# Shaping a Minibinder Against Terminase

The surface of terminase that this binder covers is built mainly from β-strands and loops, with hydrophobic side chains lying among charged ones. The binder is a helical protein of 92 residues. All structures and binding effects described here are computed, not measured.

Target sequence: MEVIRGNKTLSGTWGELWINGEKIFEFSKIEMKVTANREDVQLGIDVDSKITGLKGEGSYTVKKVYTRAKEILENWKKGMDVRAEVIAKLADPDAVGGQIERWACDNVWHNEIPVVNWEKGGIIEEEVSIGFTPSDLQNLDAVA

Starting binder sequence: SRAERELIRAAKRFLKEVKKAKSAKEVIEIANELQREINSKPLSGKMYRKLRMPRLRFVMKLMDFPGKPNYFRATRKYAKKNLRKAIKALRQ

Computed backbone of the complex, before any changes:
């Protein structure tokens, strides 16, 4: 049995977040997940499962450096749901063969945006909730 | 279709704006405006996918060039290239 050494695993330190073609230098976390909606299917004495839909959900966390909510709220007040393009990249130099992982998603919407969530004496981080249609999620590079 | 002709006119207008842009930030904002118009039009899935590839190639070039001495010029060059490819795809 071959043991994978810790330096062969991937580190999030080398992650990048790009929104609308611009790198987000203050990012600290990005999560994008696809959840399958399922229904049970009775096959004799067994219960099988059928996918009835896919849902995309996620969030990104950034250190607060500007009033990010202002433009989004102004658009929402006008009835405008401006969608974003999100690209996440992981380029760990310890990856086998120098491989890069990249995922792109167009048409990303915001579910909520922090407006006021401040604590005295701390660095403010903002967690921004997003959604997407899984059909718009695309792998550009994979690590094998 | 009418949506495709409207996008061709918009892409040509944005191409002129990219040529006049004075920073990489302005170029990126112009390219984003085109993408928003593409997303607002009733296009077939096939046409949408054809238009998405020029956009993705442009952004991947941006991801490869941060901090390089010619960042503004490279950004403008690749934006013009991808705008022209979008026009070509719309005419097919």
């Amino acid at each position: 049995m071959e043991v994978i050494r810790g330096n062969k695993t991937l580190s999030g330190t080398w992650g990048e977040l790009w929104i609308n073609g611009e790198k987000i230098f203050e990012f600290s976390k990005i999560e994008m997940k696809v959840t399958a909606n399922r229904e049970d299917v009775q096959l004799g004495i067994d219960v099988d499962s059928k996918i009835t839909g896919l849902k995309g959900e996620g969030s990104y966390t950034v250190k607060k450096v500007y009033t990010r909510a202002k433009e989004i709220l102004e658009n929402w007040k006008k009835g405008m749901d401006v969608r974003a393009e999100v690209i996440a990249k992981l380029a760990d130099p310890d990856a086998v063969g120098g491989q890069i992982e990249r995922w792109a998603c167009d048409n990303v919407w915001h579910n909520e945006i922090p407006v006021v969530n401040w604590e005295k004496g701390g660095i403010i981080e903002e967690e921004v909730s997003i959604g997407f249609t899984p059909s718009d999620l695309q792998n550009l590079d994979a690590v094998a | 279709s009418r949506a495709e002709r409207e996008l061709i006119r918009a892409a040509k207008r944005f191409l002129k704006e990219v040529k006049k842009a004075k920073s990489a930030k302005e170029v990126i904002e112009i390219a984003n405006e085109l993408q928003r118009e593409i997303n607002s039009k009733p296009l077939s899935g096939k046409m949408y996918r054809k238009l998405r590839m020029p956009r993705l190639r442009f952004v991947m070039k941006l991801m490869d060039f941060p901090g390089k001495p010619n960042y503004f010029r490279a950004t403008r060059k690749y934006a013009k290239k991808n705008l022209r490819k979008a026009i070509k795809a719309l005419r097919q």

Each design is made from, and compared with, the best so far, called the parent. Target residues are labelled as such; all others belong to the binder.

## Helices 2 and 3 against the strands and loops

Design 1 makes Q35->R/N39->R on helix 2. Both original residues graze target D106, and N39 also grazes target N107. Predicted binding is worse than the parent's. No reliable pose emerges, so contacts cannot explain why adding positive charge near an aspartate fails here.

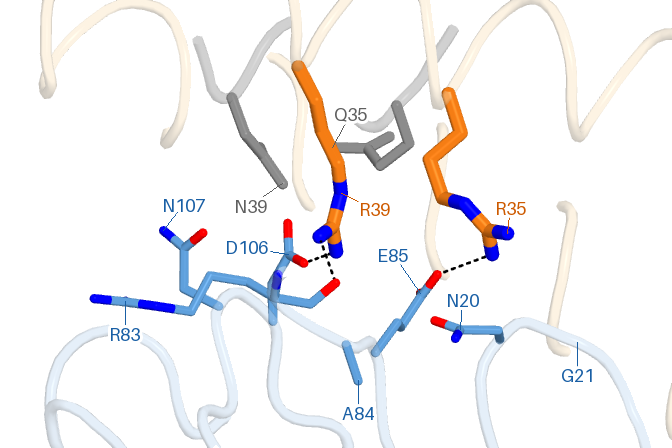
Q35->R/N39->R near target R83, D106 and N107, with old side chains gray, new ones orange and target residues blue. Here and below, any dashes link polar atoms that lie close in one sampled model; the text goes by what most predictions agree on, which may be fewer bonds.

Design 2 makes L56->I/M60->L/P66->L. On helix 3, L56 brushes the target around A104 and L140, and M60 rests on target R102 and L140; loop residue P66 has no lasting contact. With these mutations in place, computed binding is weaker. The pose is uncertain, but branched leucine may fit less well than flexible methionine.

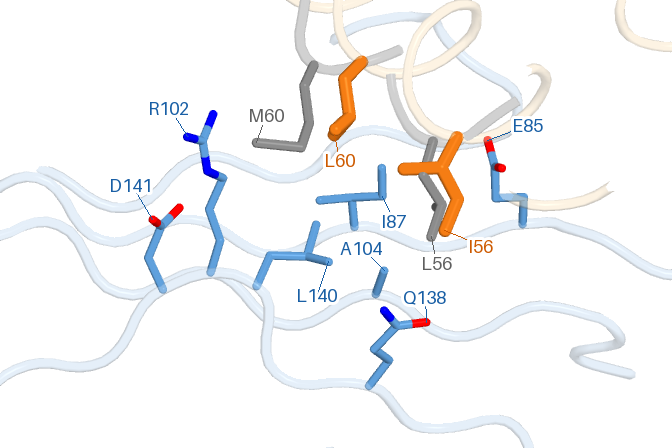
L56->I/M60->L, overlaid on the parent's pose, near target R102, A104 and L140.

Design 3 makes I28->R/Q35->R/L62->T. I28 skims the target's N20–E22 loop, Q35 grazes target D106, and L62 lies against target W18. In the model, the binder appears to bind less tightly. Its placement is unresolved, though a small, polar threonine would plausibly cover tryptophan less well than leucine does.

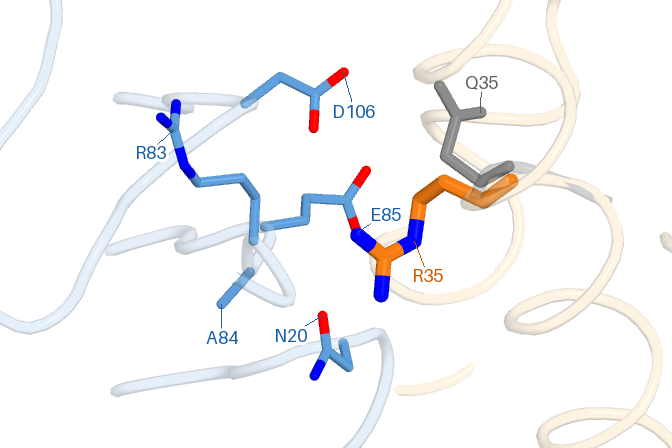
Q35->R, overlaid on the parent's pose, near target N20, E85 and D106.

Design 4, M60->Q/Y78->R, replaces the methionine on target R102 and L140, along with a helix 4 tyrosine that has no stable target partner. The variant is predicted to lose affinity. No dependable pose results; glutamine is close to methionine in size, so its polarity may be the cost.

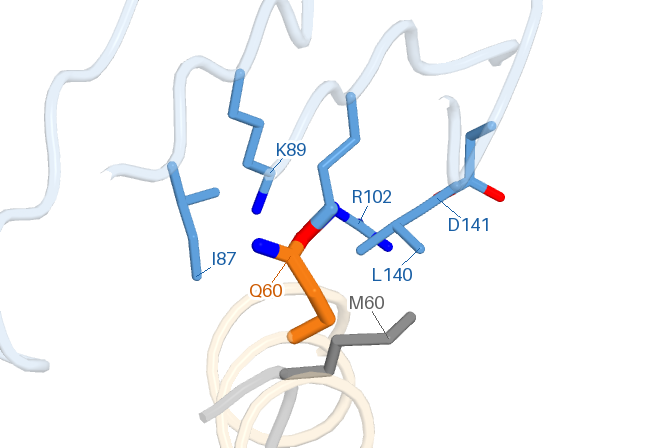
M60->Q beside target I87, R102 and L140.

Design 5 makes K25->R/M53->I. K25, on helix 2, forms a salt bridge with target E22, while M53 makes no regular contact. Binding probably deteriorates, according to the prediction. Both mutations preserve chemical character, and without a trustworthy pose the loss is unexplained.

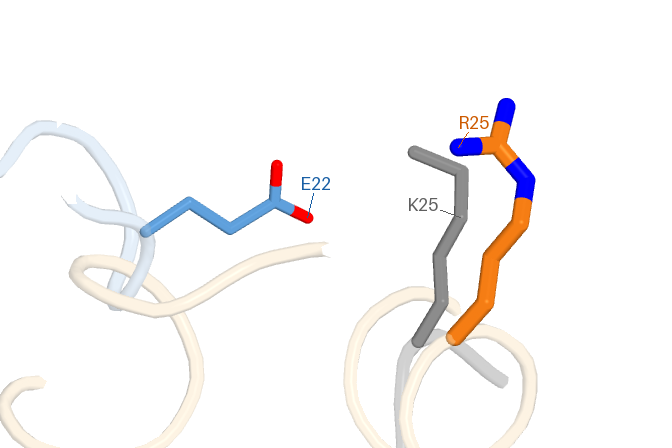
K25->R, overlaid on the parent's pose, beside target E22.

Design 6 makes I28->T/R52->K/V59->R. I28 skims the target's N20–E22 loop, R52 leans on target D106, and V59 nestles against target G21 and I87. The variant is expected to bind less tightly than the parent. Its contacts are uncertain, but a long, charged arginine may be hard to fit into valine's compact site.

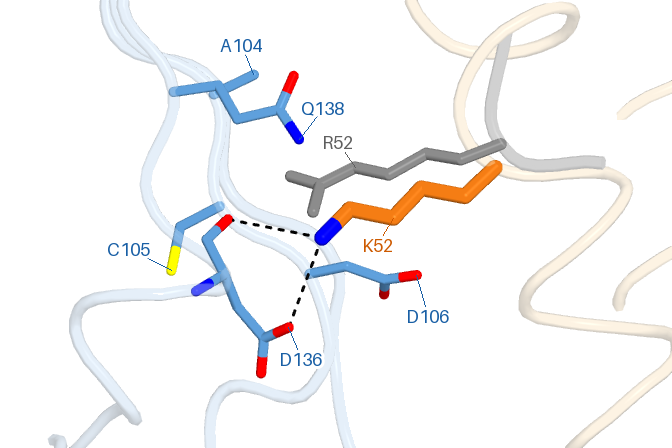
R52->K near target A104, D106 and Q138.

Design 7 makes I28->H/R55->N/M60->Y. I28 lies lightly on that same target loop, R55 forms a salt bridge with target E85, and M60 covers target R102 and L140. Against the parent, the computed result is worse. No clear pose is found, although neutral asparagine cannot keep the salt bridge, which may contribute.

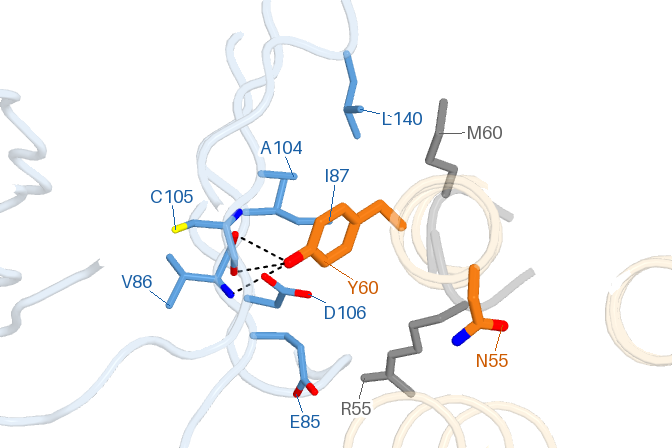
R55->N/M60->Y near target E85, I87 and L140.

## Around target E85, D106 and L140

Design 8 makes N39->R/L56->I. N39 only just reaches target D106 and N107, and L56 brushes target E85, A104, Q138 and L140. With both mutations in place, predicted binding is far stronger, and this design becomes the parent.

R39 forms a salt bridge with target D106, hydrogen-bonds to the backbone of target R83, and lies along target R83, A84 and N107. I56 settles against target L140, and Y48 gains a hydrogen bond to target N107. Arginine's reach and isoleucine's shape probably tighten two loose spots, though neither is tested alone. Their presence in designs 1 and 2 suggests that the accompanying mutations caused those losses.

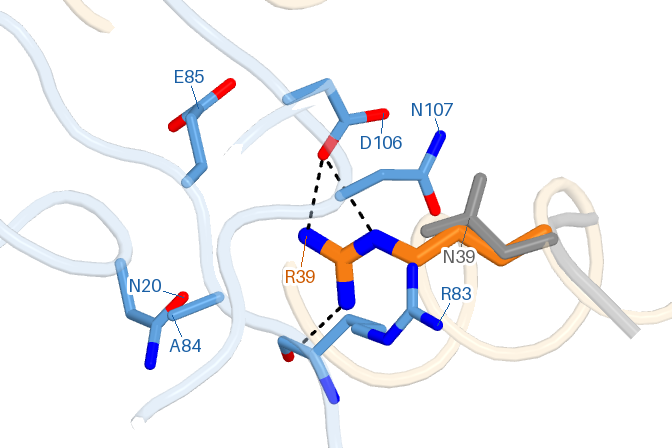
N39->R near target R83, A84, D106 and N107.

Design 9, R39->K/M60->E, changes the arginine linking target R83 and D106 and the methionine on target R102 and L140. The modelled binder appears to bind far less tightly. Its pose is unresolved. Lysine offers a smaller hydrogen-bonding surface than arginine, and glutamate may suit a packing site poorly, even beside positive target R102.

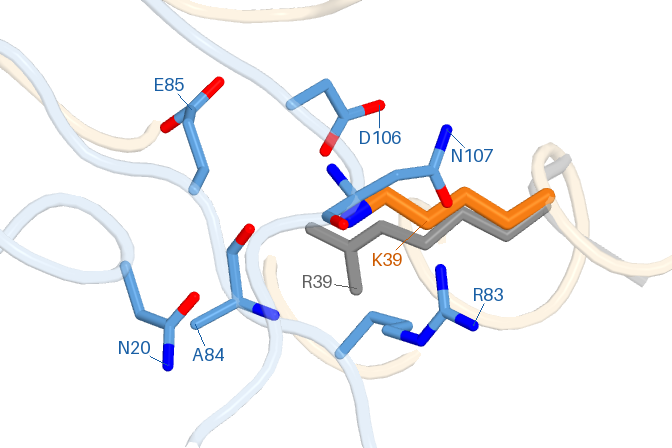
R39->K, overlaid on the parent's pose, near target R83 and D106.

Design 10, R55->K/M60->L, alters the salt bridge to target E85 and the packing against target R102 and L140. The variant is predicted to lose much of its affinity. No reliable pose emerges, but preserving charge and hydrophobicity seems insufficient: shape probably matters at one or both positions.

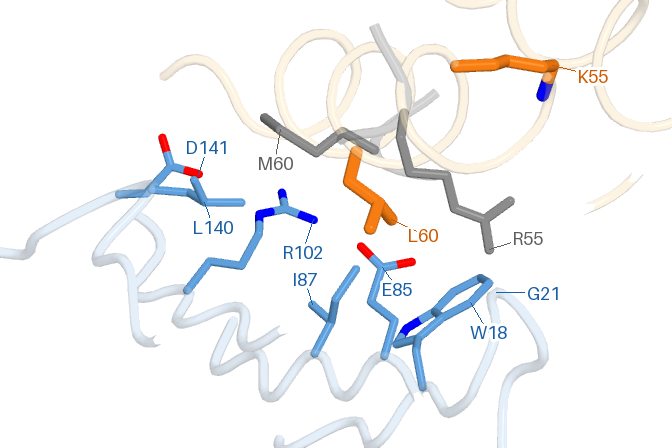
R55->K/M60->L near target E85, R102 and L140.

## The loop after helix 3 and the polar contacts

Design 11 makes E17->R/R52->Q/P66->L. R52 forms salt bridges with target E85 and D106, whereas E17, on helix 1, and P66 have no lasting contacts. Binding probably improves, by the computed comparison, and this design becomes the parent.

L66 now lies against target W18, K23 and F25. Q52 only grazes the target, and R17 has no regular partner there. Elsewhere, Q35 gains packing with target D106 and L62 with target G21, while Y48 loses its hydrogen bond to target N107, M60 its packing with target L140, and M63 its packing with target K89. Leucine's coverage of the aromatic patch plausibly outweighs these losses and the missing salt bridges, but the three mutations are not separated.

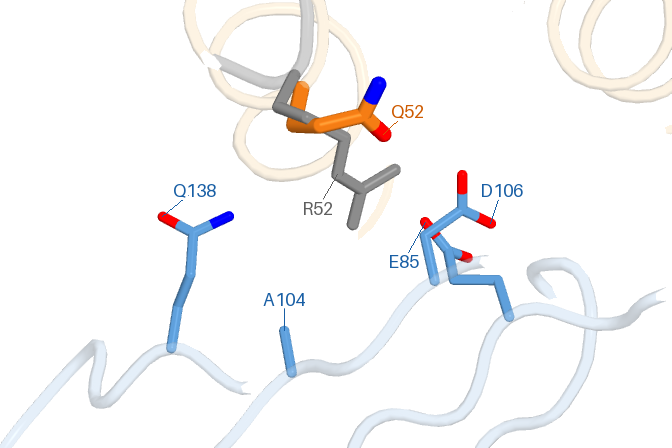
R52->Q near target E85, D106 and Q138.

Design 12 makes Q35->R/R49->K/K68->S. Q35 rests on and hydrogen-bonds to target D106; the other two make no consistent contact. The variant is expected to bind far less tightly than the parent.

R35 forms a salt bridge with target D106 and hydrogen-bonds to target N20 and the backbone of target R83. However, R39 loses its packing with target A84, and Y48 with target D106. A bulky arginine may disturb its neighbors despite making contacts of its own. Designs 1 and 3 also carry it and fare worse, though it is never tested alone.

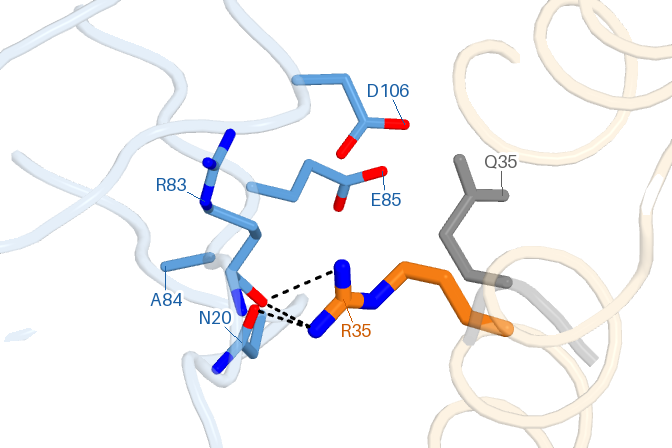
Q35->R among target N20, R83, E85 and D106.

## From target E22 across to R102

Design 13 makes K25->I/N32->Y. K25 pairs with target E22, and N32 hydrogen-bonds to the backbone of target N20. Predicted binding is far worse than the parent's. The pose is uncertain, but isoleucine cannot form the salt bridge, and tyrosine may be too large for asparagine's place.

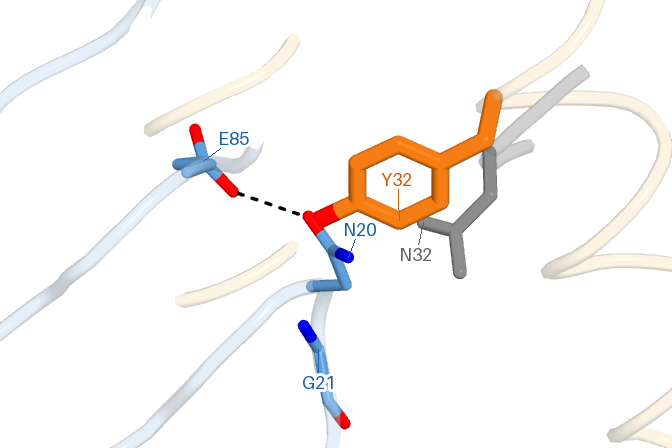
N32->Y near target N20, G21 and E85.

Design 14 applies R55->K/M60->L to the current parent, where R55 pairs with target E85 and M60 rests on target R102. With these mutations in place, computed binding is far weaker. As in design 10, no clear pose results, suggesting that the contacts of L66 cannot compensate.

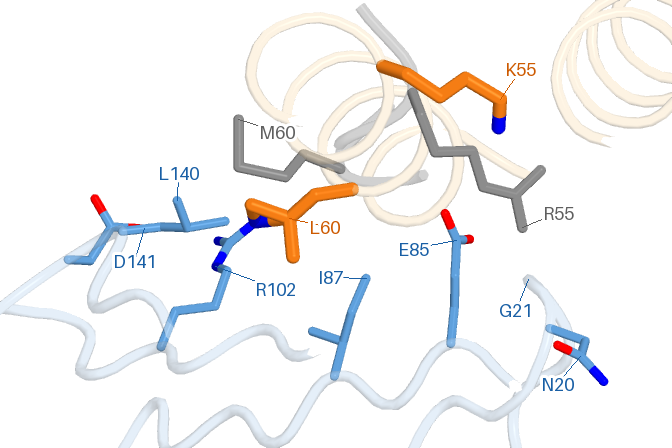
R55->K/M60->L near target E85, I87 and R102.

Design 15 makes R39->S/N82->Y. R39 engages target R83, A84 and D106, while N82, on helix 4, has no stable target partner. In the model, the binder appears to bind less tightly. S39 hydrogen-bonds to target D106, but the salt bridge and the contacts with target R83 and A84 disappear. Q35 and Y48 also lose their packing with target D106. Serine is probably too short to span this site.

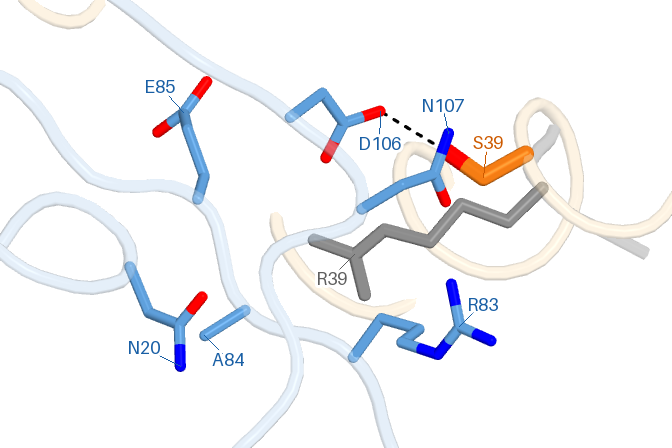
R39->S near target R83, A84 and D106.

Design 16 makes M53->N/M60->W. M53 brushes target Q138, and M60 lies on target R102. The variant is predicted to suffer a large loss of affinity. No dependable pose shows why, although rigid tryptophan may not fit where methionine can bend.

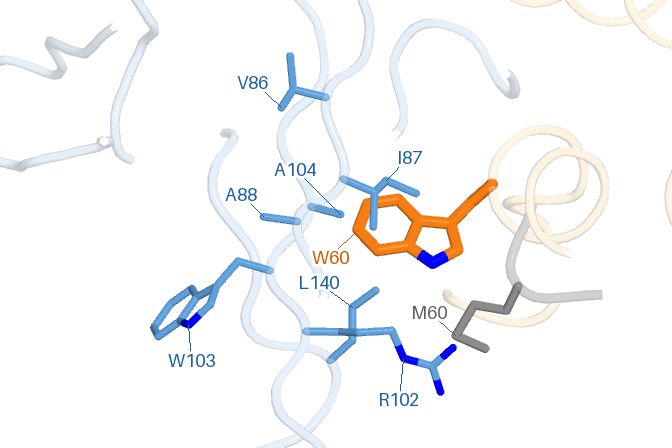
M60->W, overlaid on the parent's pose, near target I87, R102 and L140.

## The interface as a whole

Design 11 is the best overall, with a confidently modelled interface and predicted binding far better than at the start. It carries E17->R/N39->R/R52->Q/L56->I/P66->L.

Final binder sequence: SRAERELIRAAKRFLKRVKKAKSAKEVIEIANELQREIRSKPLSGKMYRKLQMPRIRFVMKLMDFLGKPNYFRATRKYAKKNLRKAIKALRQ

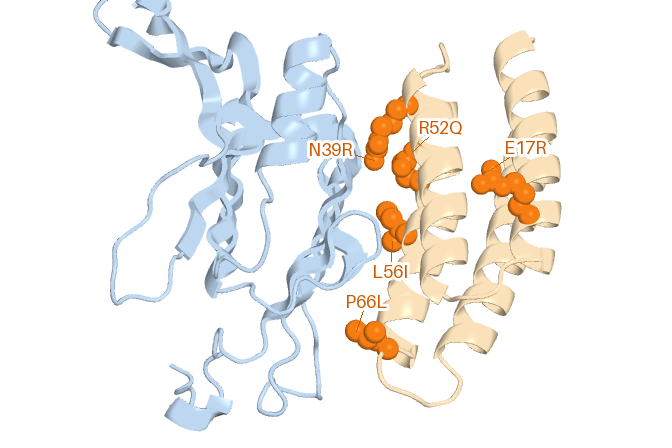
The final complex, with the target pale blue, the binder pale orange and side chains that differ from the start as orange spheres.

The predictions favor a run of hydrophobic side chains along helix 3 and the following loop. I56 meets target A104 and L140, compact V59 meets target G21 and I87, and flexible M60 lies on target R102. L62, M63 and L66 gather around target W18, with L66 extending to target K23 and F25.

They also favor specific polar partners: long, positive R39 between target D106 and the backbone of target R83, R55 for target E85, and K25 for target E22. Neutral side chains supply further hydrogen bonds, N32 to target N20, and Q35 and Y48 to target D106.

The predictions disfavor arginine at 35 or 59, shorter side chains at 39 or 55, threonine at 62, and the replacements tried at 25, 28, 32 and 60. Because every design combines mutations, these cautions are inferences. The most consistent is to keep methionine at 60, where designs carrying leucine, glutamine, tyrosine, glutamate or tryptophan all lose predicted affinity.